A nanobody against arsenate reductase

The starting design was a 120-residue nanobody that sat against a mostly helical patch of its target, arsenate reductase, using all three CDR loops and a little framework. All the structures and binding effects I describe were computed, and none was measured.

The target sequence: MLKVYAYQGCSTCKNALKWLKAQGIAHQEIAIRETPPTVPELRSMLAAKGDDLRPLFNTSGQDYRALGMKDKLPAMSTDEALAMLAENGNLVKRPFALDETAGVHLVGFKEKEWAAALKR

The starting binder: QVQLVESGGGMVQPGGSLRLSCAASGFTVSDYWMSWVRRAPGKGPEWVSSILRTGGITLYADSVKGRFTISRDNAKNTLYLQMNSLKPEDTALYYCAKNGGGFPDGKVDWGQGTQVTVSS

The two are predicted to dock like this:
């Protein structure tokens, strides 16, 4: 079953959830700010994104800017970066969606990408 | 009720050291990403350091890296900032904060701060 970590105050998340309902795609919604993705889930997403940490981060967010993450992230170890994401859901790119059994790994909502991954 | 009480500030010559304390009540420090933030005269808040819930991971602003050390004592529910090799530009009102390393979305859990003044 697809897990979708999302924030109700985010329009991109709302669009993704609305699209999933319209397509009849079963999913579990998780409040990302209260329950960020776990380190194993983040690691799985990282691998799916070619071991590139940047796509996992909400680079337009206030927390990302305040911590100076643009300058820090290139020198940060993977373990440190994933721990940060698991402890601060505001840093995680959202919606963050995965289904390990189906091999689905999605961050951010792009309708064509989601349709291709989830077999519209 | 969440309360944070900072102490340990004072006047010190350049090159000197101070140890700041932040006594917390109403929550358990080790359950949260905790931060030190400072406000220099006439300036807005500047993030200084954070310690993650996973206590082996610490983060520092470039301006203090190598000179400042964040730590906590879970038995005393207290956050610390050891400040070495102090410079005049470190002069500020120092606050501890209960949050995930970001800055407030309009709600702030800070104490009144402790003043650090570095001058000859």
């Amino acid at each position: 079953m697809l897990k979708v970590y999302a924030y109700q105050g985010c329009s991109t998340c709302k669009n993704a959830l609305k699209w999933l309902k319209a397509q009849g795609i079963a999913h579990q919604e998780i409040a990302i700010r209260e329950t960020p993705p776990t380190v194993p889930e983040l690691r799985s997403m990282l691998a799916a994104k070619g071991d590139d940490l940047r796509p996992l981060f909400n680079t337009s967010g206030q927390d990302y800017r305040a911590l100076g993450m643009k300058d820090k992230l290139p020198a940060m170890s993977t373990d440190e970066a994933l721990a940060m994401l698991a402890e601060n859901g505001n840093l995680v790119k959202r919606p963050f969606a995965l289904d390990e059994t189906a091999g689905v790994h999605l961050v951010g909502f792009k309708e064509k990408e989601w349709a291709a991954a989830l077999k519209r | 009720q969440v309360q944070l009480v900072e102490s340990g500030g004072g006047m010190v010559q350049p090159g000197g050291s101070l140890r700041l304390s932040c006594a917390a009540s109403g929550f358990t420090v080790s359950d949260y990403w905790m931060s030190w933030v400072r406000r220099a005269p006439g300036k807005g808040p500047e993030w200084v350091s954070s310690i993650l819930r996973t206590g082996g991971i610490t983060l520092y602003a470039d301006s203090v890296k190598g000179r400042f050390t964040i730590s906590r004592d879970n038995a005393k529910n207290t956050l610390y900032l050891q400040m070495n090799s102090l410079k005049p530009e470190d002069t500020a009102l120092y606050y501890c904060a209960k949050n995930g390393g970001g800055f407030p979305d309009g709600k702030v859990d800070w104490g009144q701060g402790t003043q650090v003044t570095v001058s000859s």

Numbering runs sequentially along each chain and follows no antibody scheme. The binder's Trp33, in CDR1, lay against target Leu67, Met84, Glu87, Asn88 and Leu91, while framework Trp47 met target Leu67 and Lys72. In CDR2, Leu52 and Leu59 shared target Met84, Ile57 touched target Glu80, and Arg53 and Thr54 hydrogen-bonded to target Glu87. In CDR3, Phe103 rested on target Ala66 and Asp105 paired with target Arg33.

The first mutant had tyrosine in place of Arg53, and predicted binding dropped sharply. The arginine had leaned on target Glu87 and shared a backbone hydrogen bond with it. With tyrosine, the binder had no reliable placement. Perhaps a neutral ring suited that acidic neighbour less than a flexible, positive chain did.

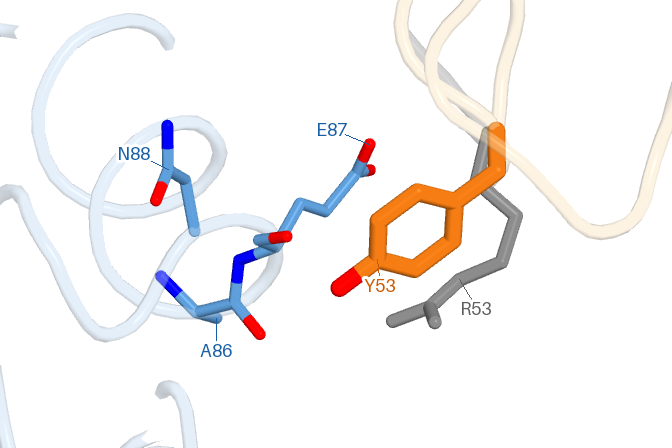
Tyrosine in place of Arg53, overlaid on the earlier pose, with the old side chain gray, the new one orange and target Ala86, Glu87 and Asn88 blue. Dashes in these pictures mark polar contacts in a single prediction; the description keeps to bonds found in a majority of the models.

I'd call the next mutant, with valine in place of Leu59, serine in place of Gly101, methionine in place of Phe103 and glycine in place of Asp105, a heavy loser for predicted binding. The old residues had touched target Met84, Asn88, Ala66 and Arg33, respectively. No convincing complex emerged, and this mutant could not show which change was responsible.

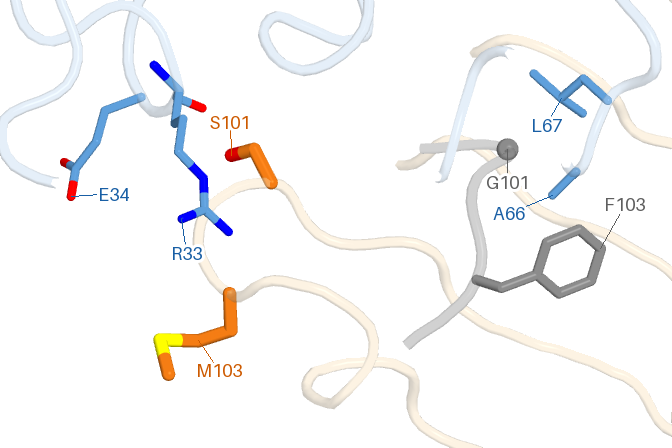
Serine in place of Gly101 and methionine in place of Phe103, overlaid on the earlier pose near target Arg33, Glu34, Ala66 and Leu67.

Valine in place of Leu59, on its own, rendered the modelled binder far less sticky, so this change sufficed for a large loss. Its position on the target became uncertain. Valine is a carbon shorter than leucine and may have failed to reach target Met84.

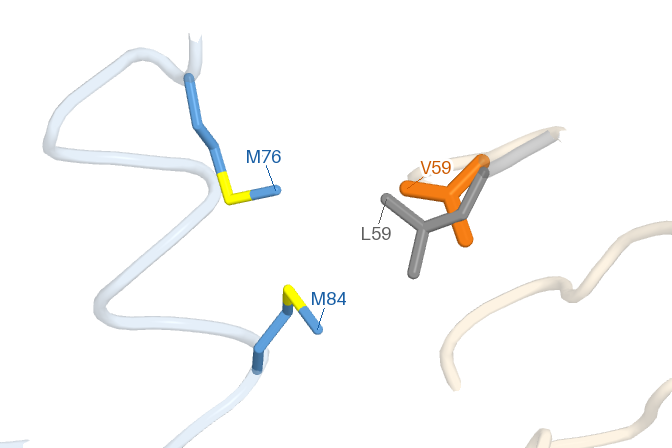
Valine in place of Leu59, overlaid on the earlier pose near target Met76 and Met84.

Grafting valine in place of Trp33 and tyrosine in place of Gly101 onto the starting design greatly loosened its predicted grip. The arrangement was unresolved. Valine probably could not cover the surface around target Leu67 and Met84, and tyrosine added bulk where glycine had only grazed target Asn88.

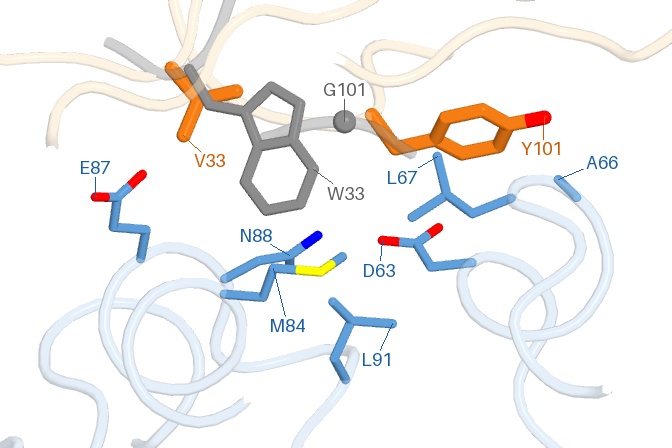
Valine in place of Trp33 and tyrosine in place of Gly101, near target Leu67, Met84 and Asn88.

Carrying asparagine in place of Leu52, lysine in place of Arg53, tyrosine in place of Gly100 and glycine in place of Phe103, the binder was expected to attach far less firmly. It had given up nonpolar side chains that met target Ala83, Met84 and Ala66, but without a dependable structure I could not apportion the loss.

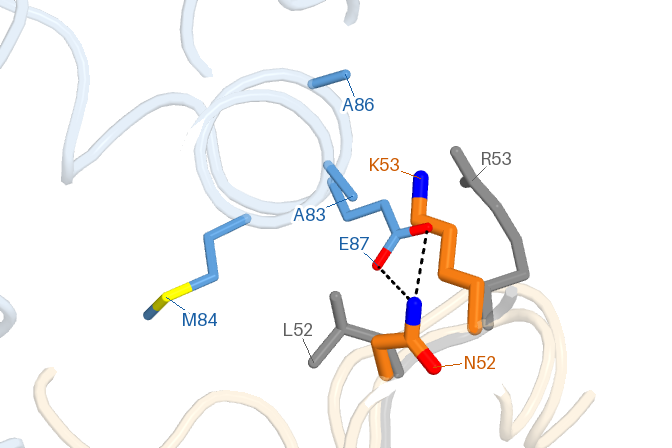
Asparagine in place of Leu52 and lysine in place of Arg53, near target Ala83, Met84 and Glu87.

Given just isoleucine in place of Leu52, computed binding fell steeply. Leucine had nestled against target Ala83, Met84 and Glu87, whereas the mutant found no clear seat. These side chains are isomers, so I infer that shape mattered: isoleucine branches closer to the backbone.

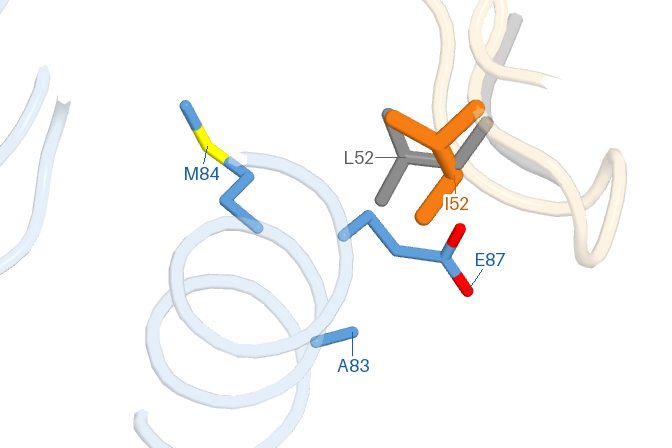
Isoleucine in place of Leu52, near target Ala83, Met84 and Glu87.

I'd call phenylalanine in place of Leu59 a big loser for predicted binding. It yielded no trustworthy complex. A smaller and a larger side chain had now both fared badly here, suggesting that the space beside target Met84 fitted leucine closely.

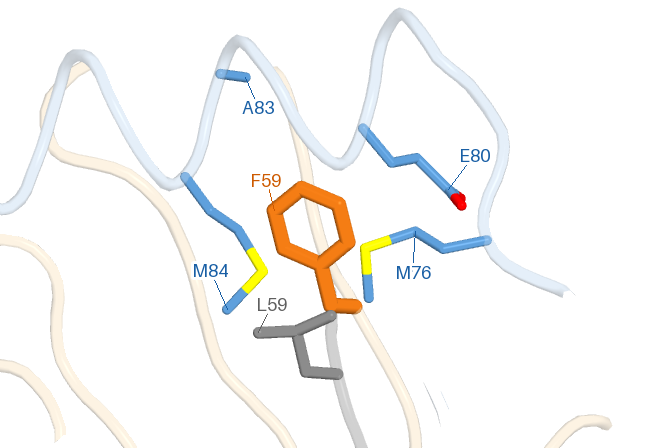
Phenylalanine in place of Leu59, near target Met76, Glu80, Ala83 and Met84.

Asparagine in place of Asp105 left the modelled binder about as sticky as before. It lost the salt bridge to target Arg33, but escaped the like charge of target Asp63, and gained a backbone hydrogen bond with target Arg33 and a hydrogen bond to target Gln62. These effects may have cancelled, and the starting design stayed.

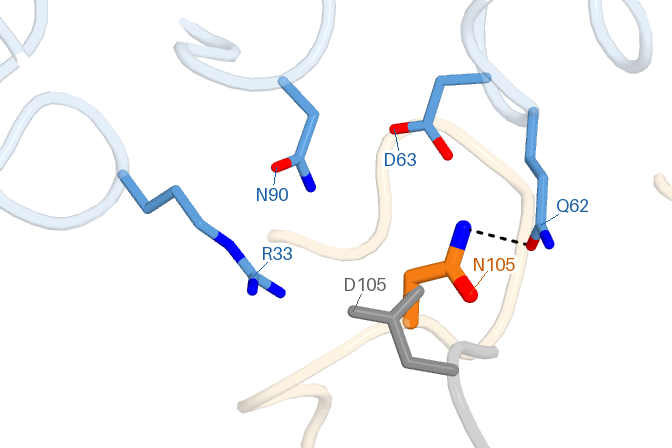
Asparagine in place of Asp105, near target Arg33, Gln62 and Asp63.

Putting lysine in place of Arg53 improved the predicted grip, and this became the best design so far. Lysine kept the positive charge, the packing against target Glu87 and the backbone hydrogen bond, so these contacts did not explain the gain.

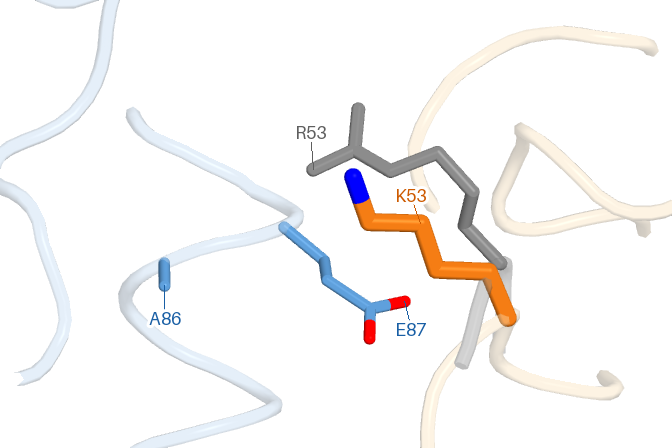
Lysine in place of Arg53, near target Ala86 and Glu87.

With threonine in place of Trp33 and methionine in place of Leu52, that new design was expected to attach much less firmly. Both old residues had pressed on target Met84 and Glu87. The mutant could not be placed with confidence, possibly because this shared packing was disturbed.

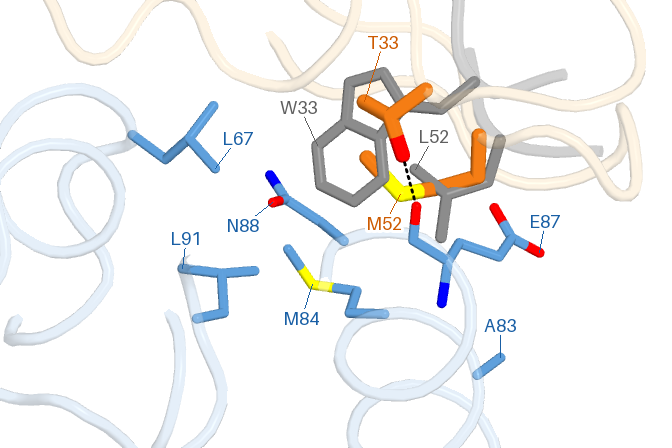
Threonine in place of Trp33 and methionine in place of Leu52, near target Leu67, Met84 and Glu87.

Predicted binding, given phenylalanine in place of Trp33, dropped a long way. The smaller ring still met target Glu87 and Asn88 but lost target Leu67, Met84 and Leu91. Being aromatic was apparently not enough, since it took tryptophan's larger ring system to reach the hydrophobic residues.

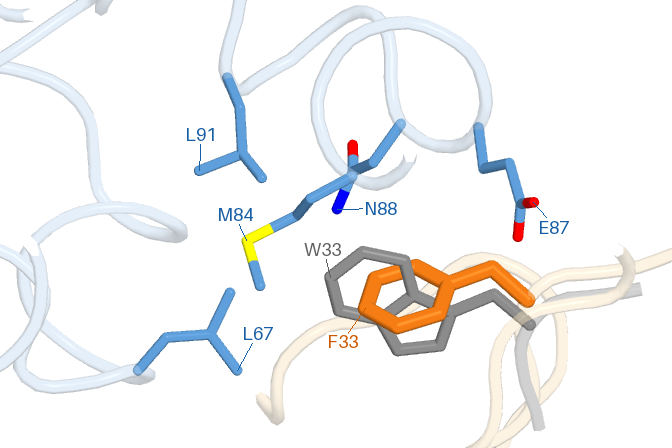
Phenylalanine in place of Trp33, near target Leu67, Met84, Glu87, Asn88 and Leu91.

I'd call isoleucine in place of Trp33, phenylalanine in place of Leu52 and histidines in place of Lys53 and Gly100 a badly losing combination for predicted binding. Gly100 had made no lasting contact, but the other three had all touched target Glu87. No reliable structure showed what replaced that packing.

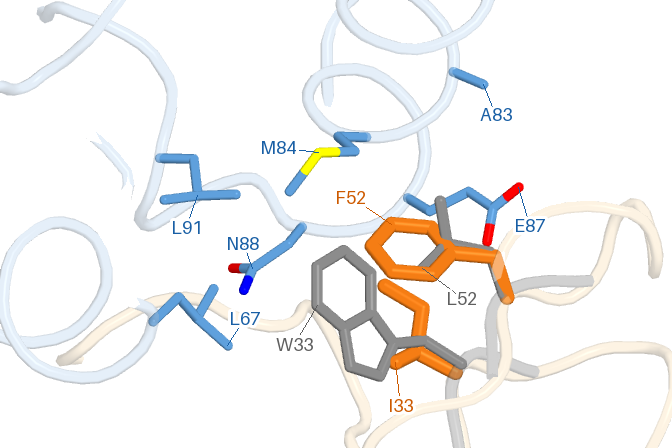
Phenylalanine in place of Leu52 and isoleucine in place of Trp33, overlaid on the earlier pose near target Leu67, Met84 and Glu87.

Glutamate in place of Pro104, in CDR3, made the modelled binder neither noticeably more nor less sticky. Proline had only brushed target Arg33 and Asp63. Glutamate formed a salt bridge with target Arg94, hydrogen-bonded with target Gln62 and Asp63 and touched target Asn90, while binder Phe103 also reached Gln62. Repulsion from target Asp63 may have offset all this, and the change was not kept.

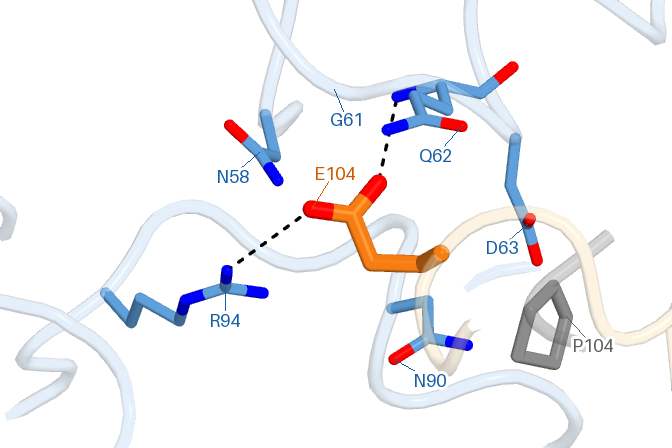
Glutamate in place of Pro104, with the old binder overlaid on the new pose, near target Gln62, Asp63, Asn90 and Arg94.

Grafting arginine in place of Ile57 and phenylalanine in place of Leu59 onto the best design so far severely loosened its computed grip. Contacts with target Glu80 and Met84 gave way to an uncertain placement. Phenylalanine had already been costly alone, so this said little about the arginine.

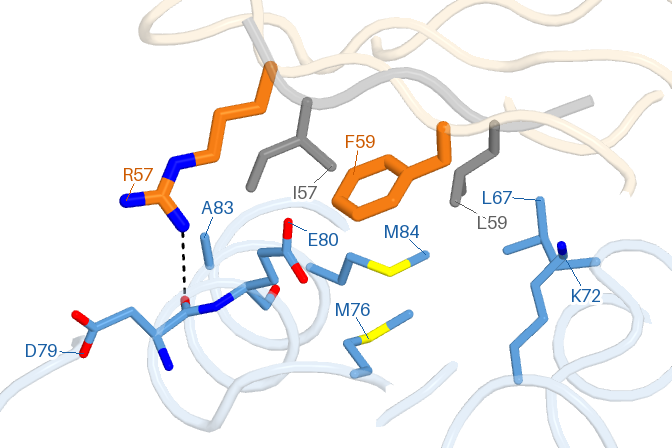
Phenylalanine in place of Leu59 and arginine in place of Ile57, near target Asp79, Glu80 and Met84.

Carrying arginine in place of Gly55, phenylalanine in place of Ile57, proline in place of Phe103 and methionine in place of Asp105, the binder was predicted to attach more firmly. In CDR2, Arg55 made a salt bridge to target Asp79 where glycine had had no stable partner, and Phe57 kept the packing against target Glu80. In CDR3, Pro103 gave up target Ala66, and Met105 replaced an aspartate that by then had no consistent contact. Both skimmed target Asp63, which binder Pro104 now rested against. The salt bridge plausibly helped, but no change was isolated, and all four went forward.

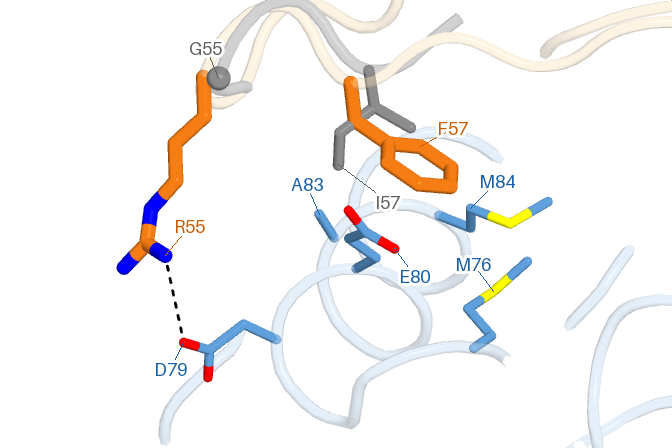
Phenylalanine in place of Ile57 and arginine in place of Gly55, near target Asp79, Glu80 and Ala83.

Given valine in place of Trp33, lysine in place of Leu52, methionine in place of Leu59 and isoleucine in place of Pro103, predicted binding plunged. No credible complex remained. Every binder side chain that had packed around target Met84 was altered, one to a charged residue, which probably disrupted the hydrophobic cluster.

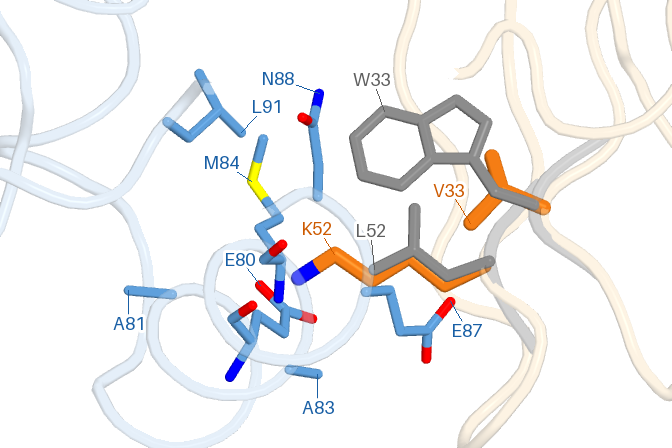
Valine in place of Trp33 and lysine in place of Leu52, overlaid on the earlier pose near target Ala83, Met84 and Glu87.

I'd call leucine in place of Pro103, together with tyrosine in place of Lys107, a winner for predicted binding, and both CDR3 changes were kept. Leucine settled against target Asp63, which proline had scarcely reached, while neither residue at 107 held a steady contact. Closer packing may have helped, though the two were not tested separately.

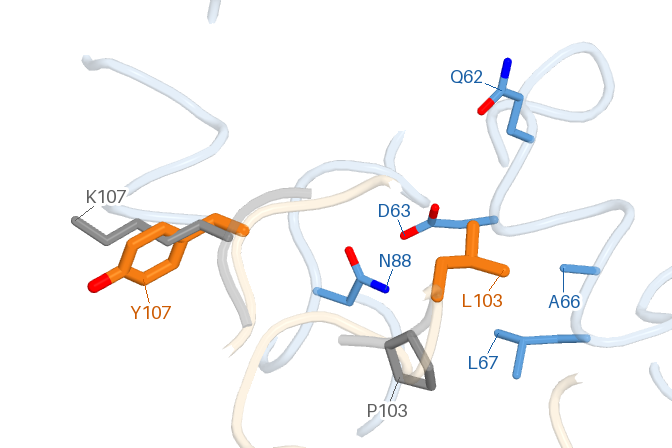
Leucine in place of Pro103 and tyrosine in place of Lys107, near target Asp63, Ala66 and Leu67.

Leucine in place of Pro104 rendered the modelled binder stickier, and it was retained. The proline no longer had a stable contact, and leucine only grazed target Asp63 and Ala66. However, binder Met105 gained a backbone hydrogen bond with target Arg33, and binder Tyr107 came to lie against that arginine. I suspect that leucine let the loop settle differently. Removing proline may not have been the whole reason, since glutamate here had been neutral in an earlier design.

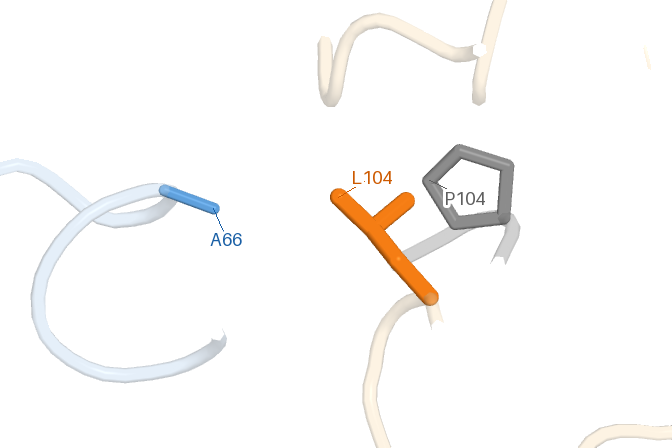
Leucine in place of Pro104, near target Ala66.

That mutant was the best overall, with a confidently modelled interface and far better predicted binding than the start.

Its sequence: QVQLVESGGGMVQPGGSLRLSCAASGFTVSDYWMSWVRRAPGKGPEWVSSILKTRGFTLYADSVKGRFTISRDNAKNTLYLQMNSLKPEDTALYYCAKNGGGLLMGYVDWGQGTQVTVSS

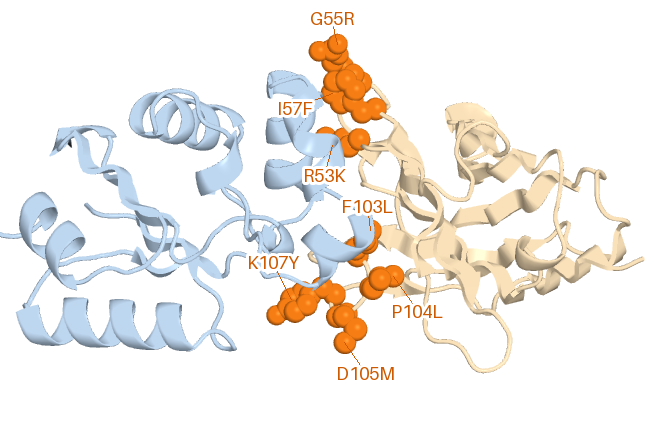
The whole final complex, with the target pale blue, the binder pale orange and side chains that differ from the start as orange spheres.

So what did this target want from a binder? Above all, the predictions favored a closely fitted hydrophobic cluster around target Met84, made of binder Trp33, Leu52 and Leu59. Every mutant that altered it fared far worse, so even conservative swaps there were best avoided.

Along the target's neighbouring acidic residues, they favored lysine at binder position 53 over arginine, and especially over tyrosine, with binder Thr54 hydrogen-bonding to target Glu87. As part of a group of changes, they also favored a positive Arg55 facing target Asp79 and an aromatic Phe57 lying across target Asp79, Glu80 and Ala83.

CDR3 had more room for change. There the predictions favored the largely nonpolar combination of Leu103, Leu104, Met105 and Tyr107, in a loop that met target Arg33 and Asp63 through packing and backbone hydrogen bonds. Adding an acidic side chain beside target Asp63 brought no predicted gain, despite its new contacts.